# Reading a minibinder's interface with CheY

The target was CheY, a chemotaxis response regulator from Oligoflexales, and the binder was an 84-residue minibinder.

Target sequence: MTEKKSLLIIDDEGDIAEILATLLEDEFECEYVVSGEEGLNKIQTNQYSAIITDLEMPDISGINIIKTVRENNDNIPIFISTGHDHAHPKVQTALSIGAQAALHKPFLDPDDLIATLKPHLG

Starting binder: NESRRSERRRRILEARLRQFILVLERGEMSIEELEEELRKLLAKFTKEDLEEFLEMFERVAESYPGDESWERIREVILKALEEK

Here is the predicted structure of the unmutated complex.
């Protein structure tokens, strides 16, 4: 039996975070938090295989999550959760500073999510 | 283990339904786009999953009687079920 990889989901919309965690629970061990501050705290105190962060949170933006993690020489895979399409400047900025890929809301198909996540998890 | 697997399967179906309902309620996607995404998703369901999905959908739909968007989505689900 292979050990499931752990994911941290950071999204201030708790319903969305819970839905995402539920859709991924068959393949991953998911934990979610509902603020950027909680997210950074978890990253500092735990080891995760990857982080999924929303871009727009009222306390700490997803872009700042990415910056903070990368500034600490942490190469952990980071994915952004967003309602913006791929061309949006915030999505492009996040990818340019270290996000691996975007997961585009709404999340309806776990197979699509898993196909995006799995290639970057090692 | 059978009971746990059945419960997990049901929770995943409920999460899929809940996201679908949120998209409808918030107007985040056109109804035409949503119908297409729903058809893709439902094509992957077993008949048993689809029957359960419909039952869950109908319970929530009771809060929106006569709503045209909800009627259109119901028809997508029913058509998918007929094809199983």
């Amino acid at each position: 039996m292979t050990e499931k990889k752990s994911l941290l989901i950071i999204d201030d919309e708790g319903d969305i975070a819970e839905i995402l965690a539920t859709l991924l629970e068959d393949e991953f061990e998911c934990e979610y938090v509902v603020s950027g501050e909680e997210g950074l705290n978890k990253i500092q105190t735990n080891q995760y295989s990857a982080i999924i962060t929303d871009l727009e949170m009222p306390d700490i933006s997803g872009i700042n999550i990415i910056k903070t993690v990368r500034e600490n020489n942490d190469n952990i895979p980071i994915f952004i959760s967003t309602g913006h399409d791929h061309a949006h400047p915030k999505v492009q900025t996040a990818l340019s500073i270290g996000a691996q890929a975007a997961l585009h809301k709404p999340f309806l198909d776990p197979d699509d999510l898993i196909a995006t996540l799995k290639p970057h998890l090692g | 283990n059978e009971s746990r697997r059945s419960e997990r399967r049901r929770r995943i179906l409920e999460a899929r339904l809940r996201q679908f309902i949120l998209v409808l309620e918030r107007g985040e996607m056109s109804i035409e786009e949503l119908e297409e995404e729903l058809r893709k998703l439902l094509a992957k369901f077993t008949k048993e999953d689809l029957e359960e999905f419909l039952e869950m959908f109908e319970r929530v739909a009771e809060s929106y009687p006569g709503d045209e968007s909800w009627e259109r989505i119901r028809e997508v689900i029913l058509k998918a079920l007929e094809e199983k």

The site on the target combined a helical stretch from Asp15 to Asp26 with a segment from Lys105 to Asp112. Nonpolar Ile19, Leu23, Pro106, Phe107 and Leu108 lay among acidic residues such as Glu18, Glu25, Asp26 and Asp109. The binder met this surface mainly with its first helix.

All structures and binding changes here were predicted by computation, and none was confirmed by measurement. Each step made substitutions in the incumbent, the best design up to that point. Substituted residues always belong to the binder.

## 1. Ile12Val and Met29Tyr

Ile12 grazed the target's Thr22, Leu23 and Glu25, while Met29, in a loop, rested on its Pro106. The pair yielded a binder predicted to grip less firmly than the starting design, which stayed. No reliable pose emerged. A rigid ring may have fitted Pro106 less well than flexible methionine, but the two effects could not be separated here.

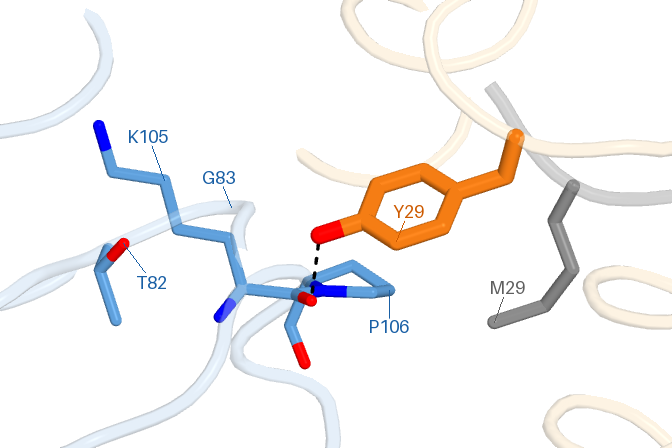
Met29Tyr near Thr82, Gly83, Lys105 and Pro106, with the old side chain gray, the new one orange and the target's residues blue. Each close-up shows one of several predicted models, with close polar atoms joined by dashes; the text goes by what most predictions agree on, which may be fewer bonds.

## 2. Lys79Glu

Lys79, in the fourth helix, had no steady contact with the target. The computed outcome was no real change in binding, and lysine stayed. Glutamate made no contact either, which probably explains why reversing the charge mattered so little.

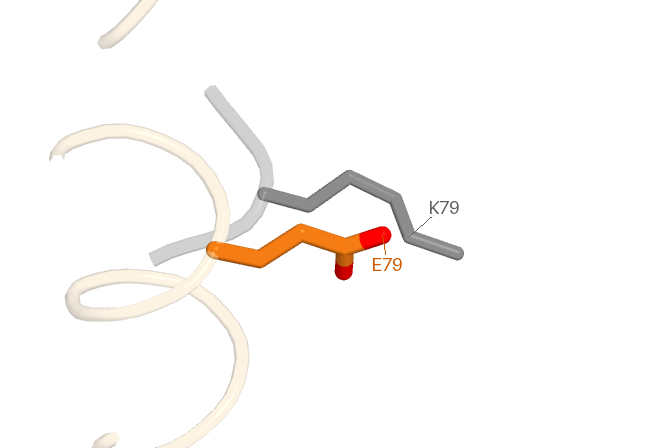
Lys79Glu, with no target residue close enough to draw.

## 3. Ala15Pro and Phe20Tyr

Ala15 sat against the target's Thr22 and Leu23, and Phe20 brushed its Leu108. The pair was predicted to reduce affinity sharply and was dropped. The complex could not be modelled with confidence. Proline lacks the backbone NH that a helix needs and may have distorted this one, though tyrosine could also have contributed.

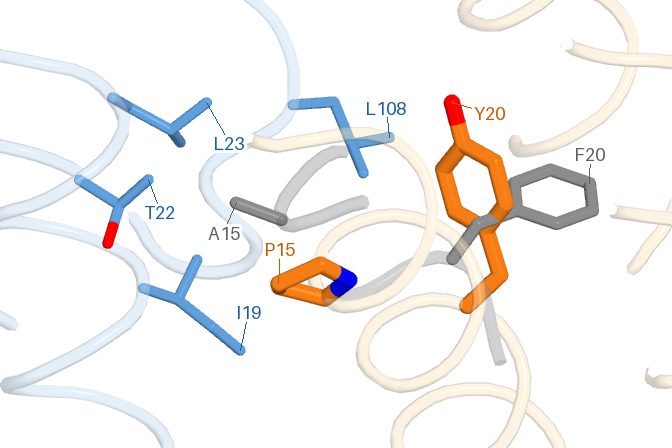
Ala15Pro and Phe20Tyr laid onto the earlier design's pose, beside the target's Ile19, Thr22, Leu23 and Leu108.

## 4. Leu22Arg and Val23Leu

Leu22 lightly touched the target's Asp15, Ile16 and Ile19, and Val23 leaned on its Pro106. The resulting binder was expected to hold less firmly and was set aside. Its placement was uncertain. Both side chains grew, so crowding was one possible cause.

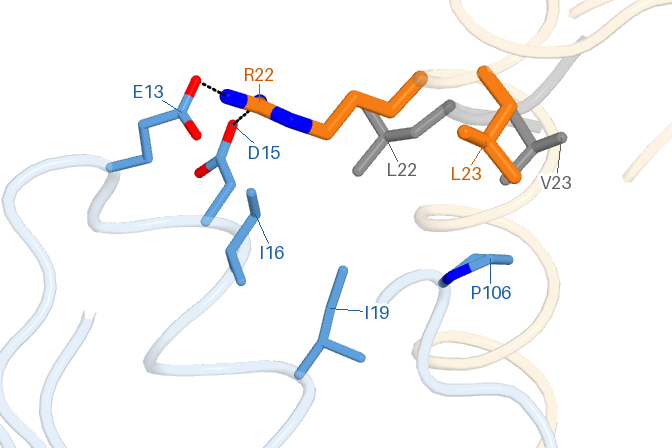
Leu22Arg and Val23Leu near the target's Glu13, Asp15, Ile16, Ile19 and Pro106.

## 5. Ala15Ile and Gln19Trp

Ala15 faced the target's Thr22 and Leu23, while Gln19 nestled among its Ile19, Pro106, Phe107 and Leu108. The predicted outcome was a large loss of binding, so neither was kept. There was no trustworthy pose. Extra bulk at these close-packed positions may have held the helix off the surface.

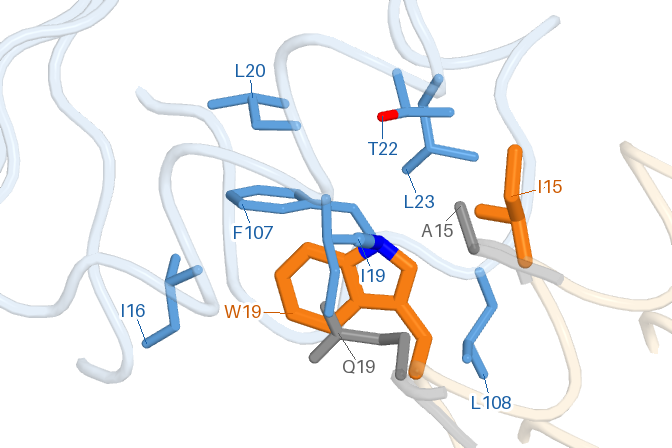
Gln19Trp and Ala15Ile near the target's Ile19, Thr22, Leu23, Phe107 and Leu108.

## 6. Arg16Gln

Arg16 lay against the target's Pro110. The substitution was predicted to enhance affinity, and this variant became the incumbent. Gln16 hydrogen-bonded to the backbone of the target's Leu108, and the binder's Lys44 gained packing against Asp109. The shorter amide apparently had a suitable reach for the loop's backbone.

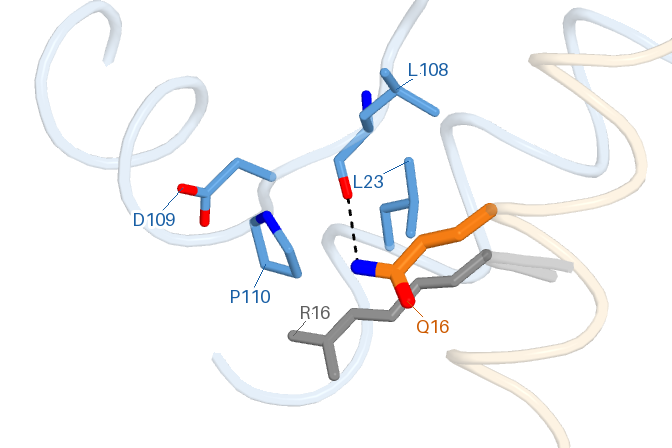
Arg16Gln beside the target's Leu23, Leu108, Asp109 and Pro110.

## 7. Gln19Lys and Leu22Trp

Gln19 occupied the target's nonpolar patch around Phe107, and Leu22 skimmed its Asp15, Ile16 and Ile19. Together the substitutions gave a binder computed to grip far less firmly, and they were discarded. No dependable pose was found. Burying lysine's charge, accommodating tryptophan, or both could have been costly.

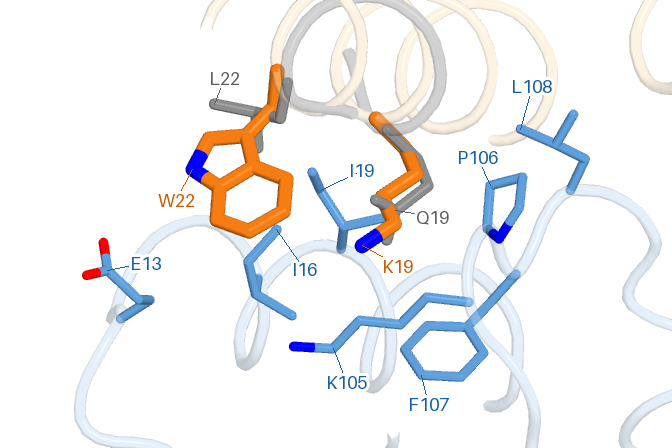
Gln19Lys and Leu22Trp near the target's Ile16, Ile19, Pro106, Phe107 and Leu108.

## 8. Glu28Gln

Glu28, in a loop, had no persistent partner on the target. The modelled outcome was a loss of binding, and glutamate stayed. Gln28 found no partner either, so the contacts did not explain the result.

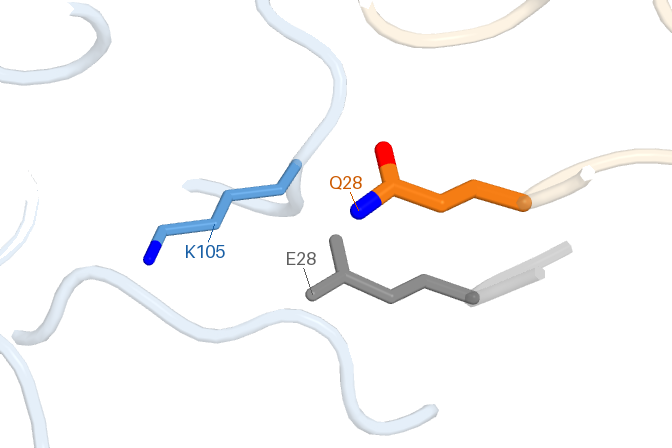
Glu28Gln with the target's Lys105.

## 9. Ile12Leu and Ala15Arg

In the incumbent, both residues packed against the target's Thr22 and Leu23, and Ala15 also met its Ile19. The pair was predicted to reduce affinity greatly and was not retained. The docking was again uncertain. As with isoleucine in step 5, position 15 may have lacked room for a larger side chain.

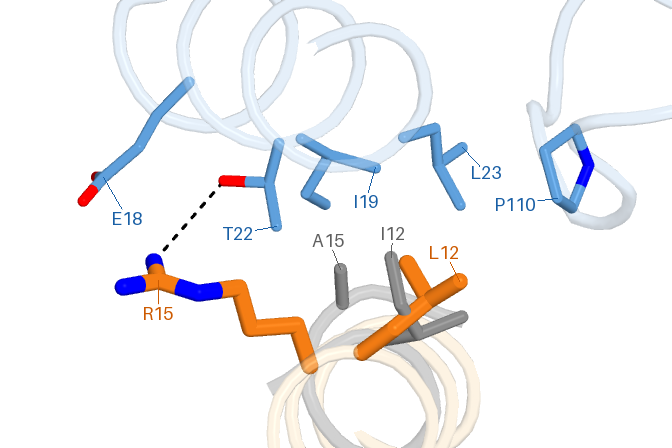
Ala15Arg and Ile12Leu near the target's Glu18, Ile19, Thr22, Leu23 and Pro110.

## 10. Ile12Val

Ile12 rested on the target's Thr22 and Leu23. Made alone, this substitution yielded a binder expected to grip about as firmly as the incumbent, which stayed. Valine only grazed those residues and Pro110, but the binder's Arg8 gained a hydrogen bond to the target's Thr22 backbone and a salt bridge with Glu25, perhaps compensating. This pointed toward Met29Tyr as the liability in step 1, although the background had since changed.

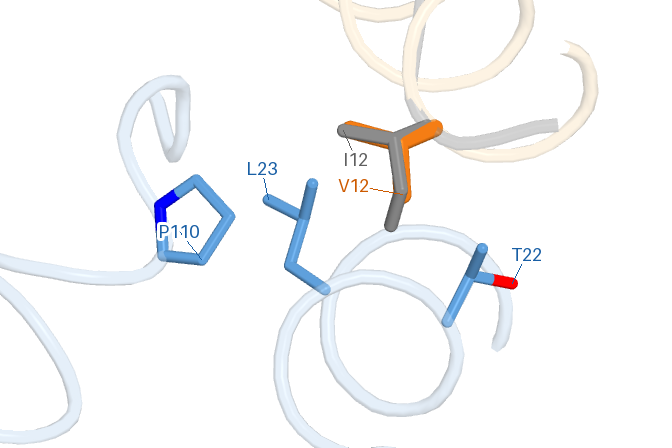
Ile12Val beside the target's Thr22, Leu23 and Pro110.

## 11. Arg11Leu and Phe20Tyr

Arg11 formed a salt bridge with the target's Glu25, and Phe20 just reached its Leu108. The predicted outcome was a large loss of binding, and both were dropped. Leu11 gave up the bridge and merely brushed Thr22. Tyr20 packed on Leu108, and the binder's Ala15 lost contact with Leu23. Arg8 gained the same interactions as in step 10, evidently not enough to offset the lost charge, a possible shift of the helix, or both.

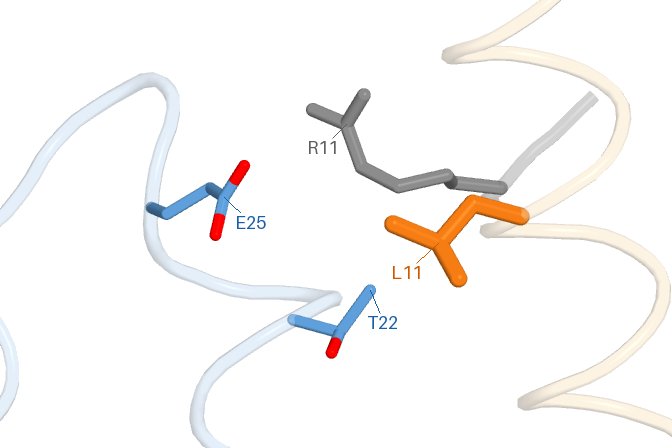
Arg11Leu beside the target's Thr22 and Glu25.

## 12. Val23Thr

Val23 packed against the target's Pro106. The substitution was predicted to enhance affinity and was carried forward. Threonine, similar in shape but with a hydroxyl replacing a methyl, made only glancing contact with Pro106. No new bond explained the gain, though a small polar residue may have suited this spot.

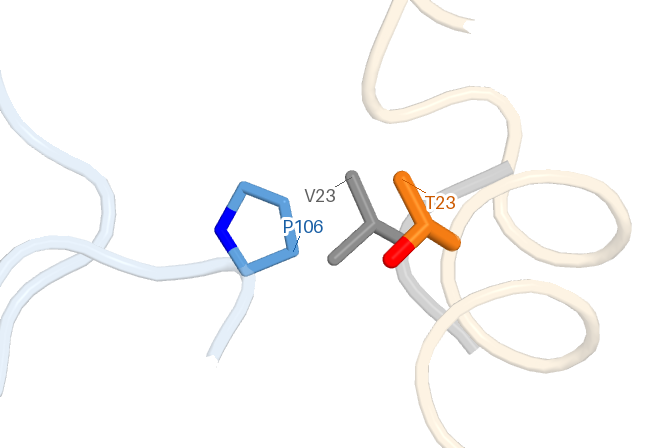
Val23Thr beside the target's Pro106.

## 13. Leu22Val and Thr23Ile

Leu22 grazed the target's Asp15, Ile16 and Ile19, and Thr23 grazed its Pro106. The pair yielded a binder computed to hold much less firmly, leaving the incumbent in place. Yet Val22 packed on Ile16, Ile23 on Pro106 and the binder's Phe20 on Leu108. More contact evidently did not mean a better fit. As in step 4, enlarging position 23 was a suspect, but was not tested alone.

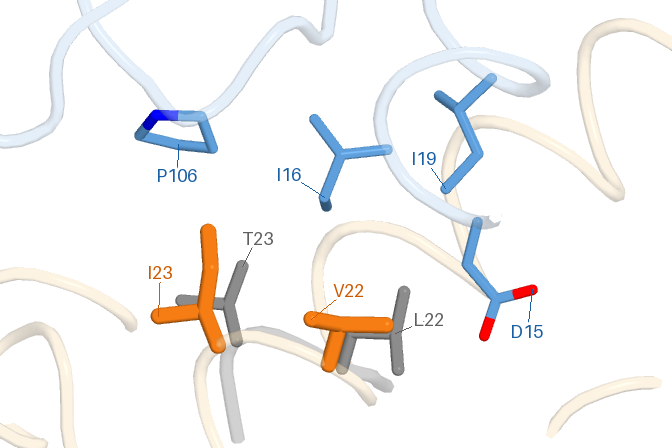
Leu22Val and Thr23Ile near the target's Asp15, Ile16, Ile19 and Pro106.

## 14. Gln19Leu and Phe20Tyr

Gln19 packed into the target's nonpolar patch and, in this incumbent, hydrogen-bonded to the Phe107 backbone, while Phe20 brushed Leu108. The modelled outcome was a large loss of binding, so neither was adopted. Leu19 lost that bond and the contact with Pro106, perhaps because its branched shape reached less far. Tyr20 pressed on Leu108, and the binder's Leu41 gained contact with Asp109. Ala15 again left Leu23, echoing step 11 and casting suspicion on tyrosine.

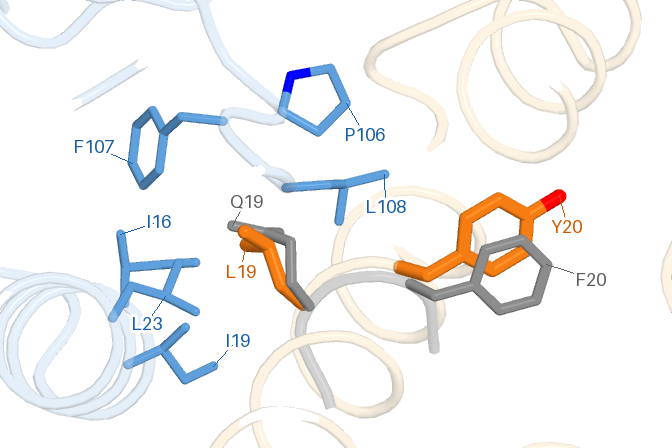
Gln19Leu and Phe20Tyr near the target's Ile19, Leu23, Pro106, Phe107 and Leu108.

## 15. Arg11Lys and Gln19Met

Arg11 paired with the target's Glu25, and Gln19 lay among its Ile19, Pro106, Phe107 and Leu108, bonded to the Phe107 backbone. The substitutions were predicted to enhance affinity, giving a new incumbent. Lys11 kept the salt bridge and added packing on Thr22. Met19 retained glutamine's packing partners without the hydrogen bond, so that bond seemed dispensable. An unbranched nonpolar chain plausibly suited the patch, although either substitution could have supplied the gain.

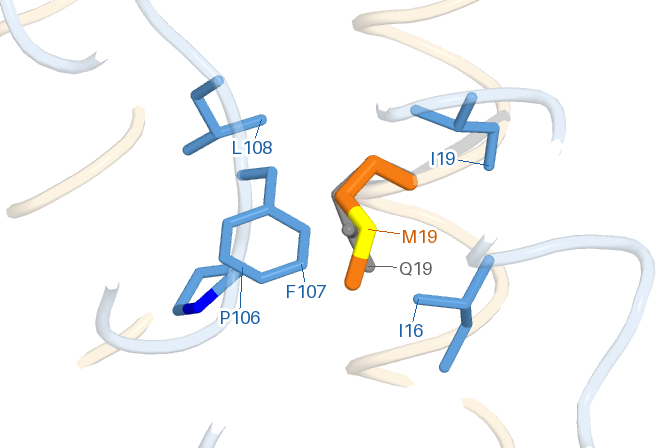
Gln19Met among the target's Ile16, Ile19, Pro106, Phe107 and Leu108.

## 16. Arg8Glu and Glu37Gln

Arg8 formed salt bridges with the target's Glu25 and Asp26 and a hydrogen bond to its Thr22 backbone. Glu37, in the second helix, skimmed Leu108. The pair yielded a binder expected to grip less firmly and was set aside. Glu8 lost arginine's bonds and put a negative charge near Asp26. Since Gln37 kept the same faint contact, the charge reversal was the likelier cause.

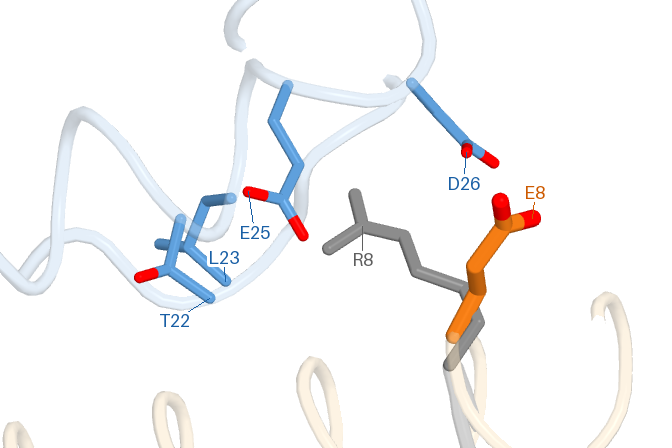
Arg8Glu near the target's Thr22, Leu23, Glu25 and Asp26.

## 17. Met56Leu

Met56, in the third helix, made no steady contact with the target. The predicted outcome was no real change in binding, and methionine stayed. Leucine also remained clear of the target, and the conservative exchange presumably left the fold intact.

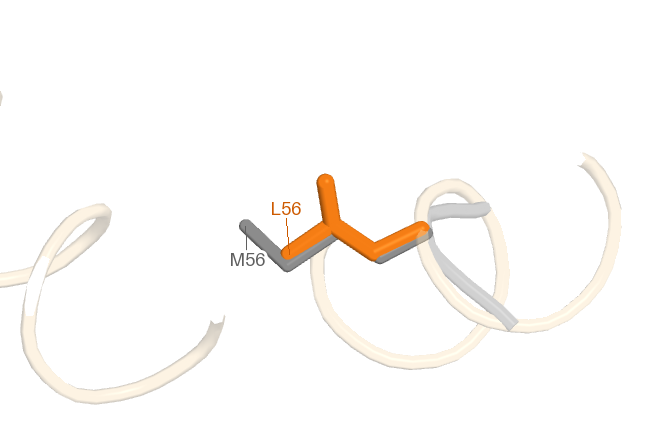
Met56Leu, with no target residue near enough to show.

## 18. Phe20Leu and Leu22Ile

Phe20 lightly touched the target's Leu108, and Leu22 its Asp15, Ile16 and Ile19. The pair was predicted to enhance affinity, and both were kept. The new residues made the same light contacts, which left the gain unexplained. A subtly better seating of the helix was possible.

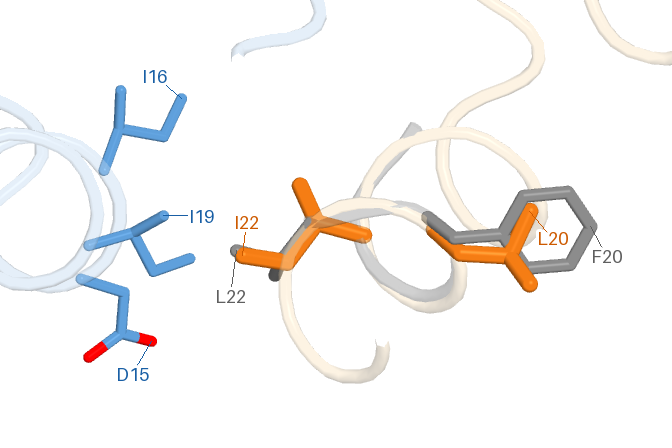
Leu22Ile and Phe20Leu, with the target's Asp15, Ile16 and Ile19.

## The final design

The best design came from step 18 and carried Arg11Lys, Arg16Gln, Gln19Met, Phe20Leu, Leu22Ile and Val23Thr, all in the first helix. It was predicted to bind far better than the starting design, with a confidently modelled interface.

Final binder: NESRRSERRRKILEAQLRMLIITLERGEMSIEELEEELRKLLAKFTKEDLEEFLEMFERVAESYPGDESWERIREVILKALEEK

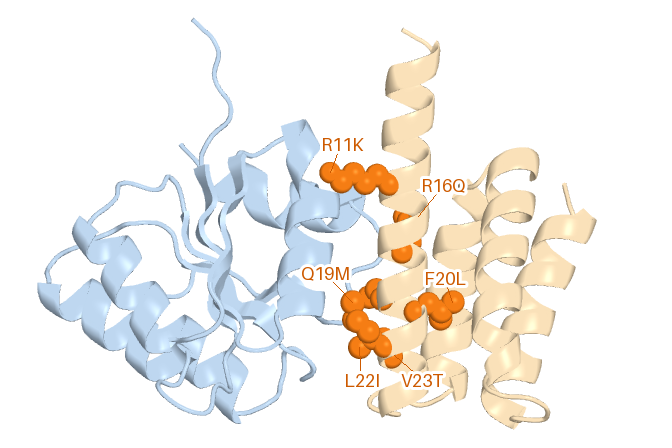
The final complex, with the target pale blue, the binder pale orange and side chains that differ from the start as orange spheres.

## What this target wants

The predictions favored a helix with a snug nonpolar center. Binder position 19 did best with flexible, unbranched methionine against the target's Ile19, Pro106, Phe107 and Leu108. Position 15 appeared to need a small residue against Thr22, and glutamine at 16 reached the Leu108 backbone. Leucine at 20, isoleucine at 22 and threonine at 23 were favored despite touching the target only lightly.

Around that center, the models favored positive charges facing the target's acids: Arg8 with Glu25 and Asp26, and Lys11 with Glu25. The binder's unvaried Arg18, Arg26 and Lys44 bridged to Asp15 and Glu18, to Glu13, and to Asp109, respectively. Its Met29 covered Pro106, and its Leu41 lay on Leu108 and Asp109.

The predictions argued against removing the positive charge at 8 or 11, proline or bulk at 15, tryptophan, lysine or leucine at 19, tyrosine at 20 or 29, and larger residues at 22 or 23. These warnings came from paired substitutions and remain inferences, whereas Glu28Gln lowered predicted binding on its own. Overall, the models favored fitting shape and complementary charge over simply adding contact.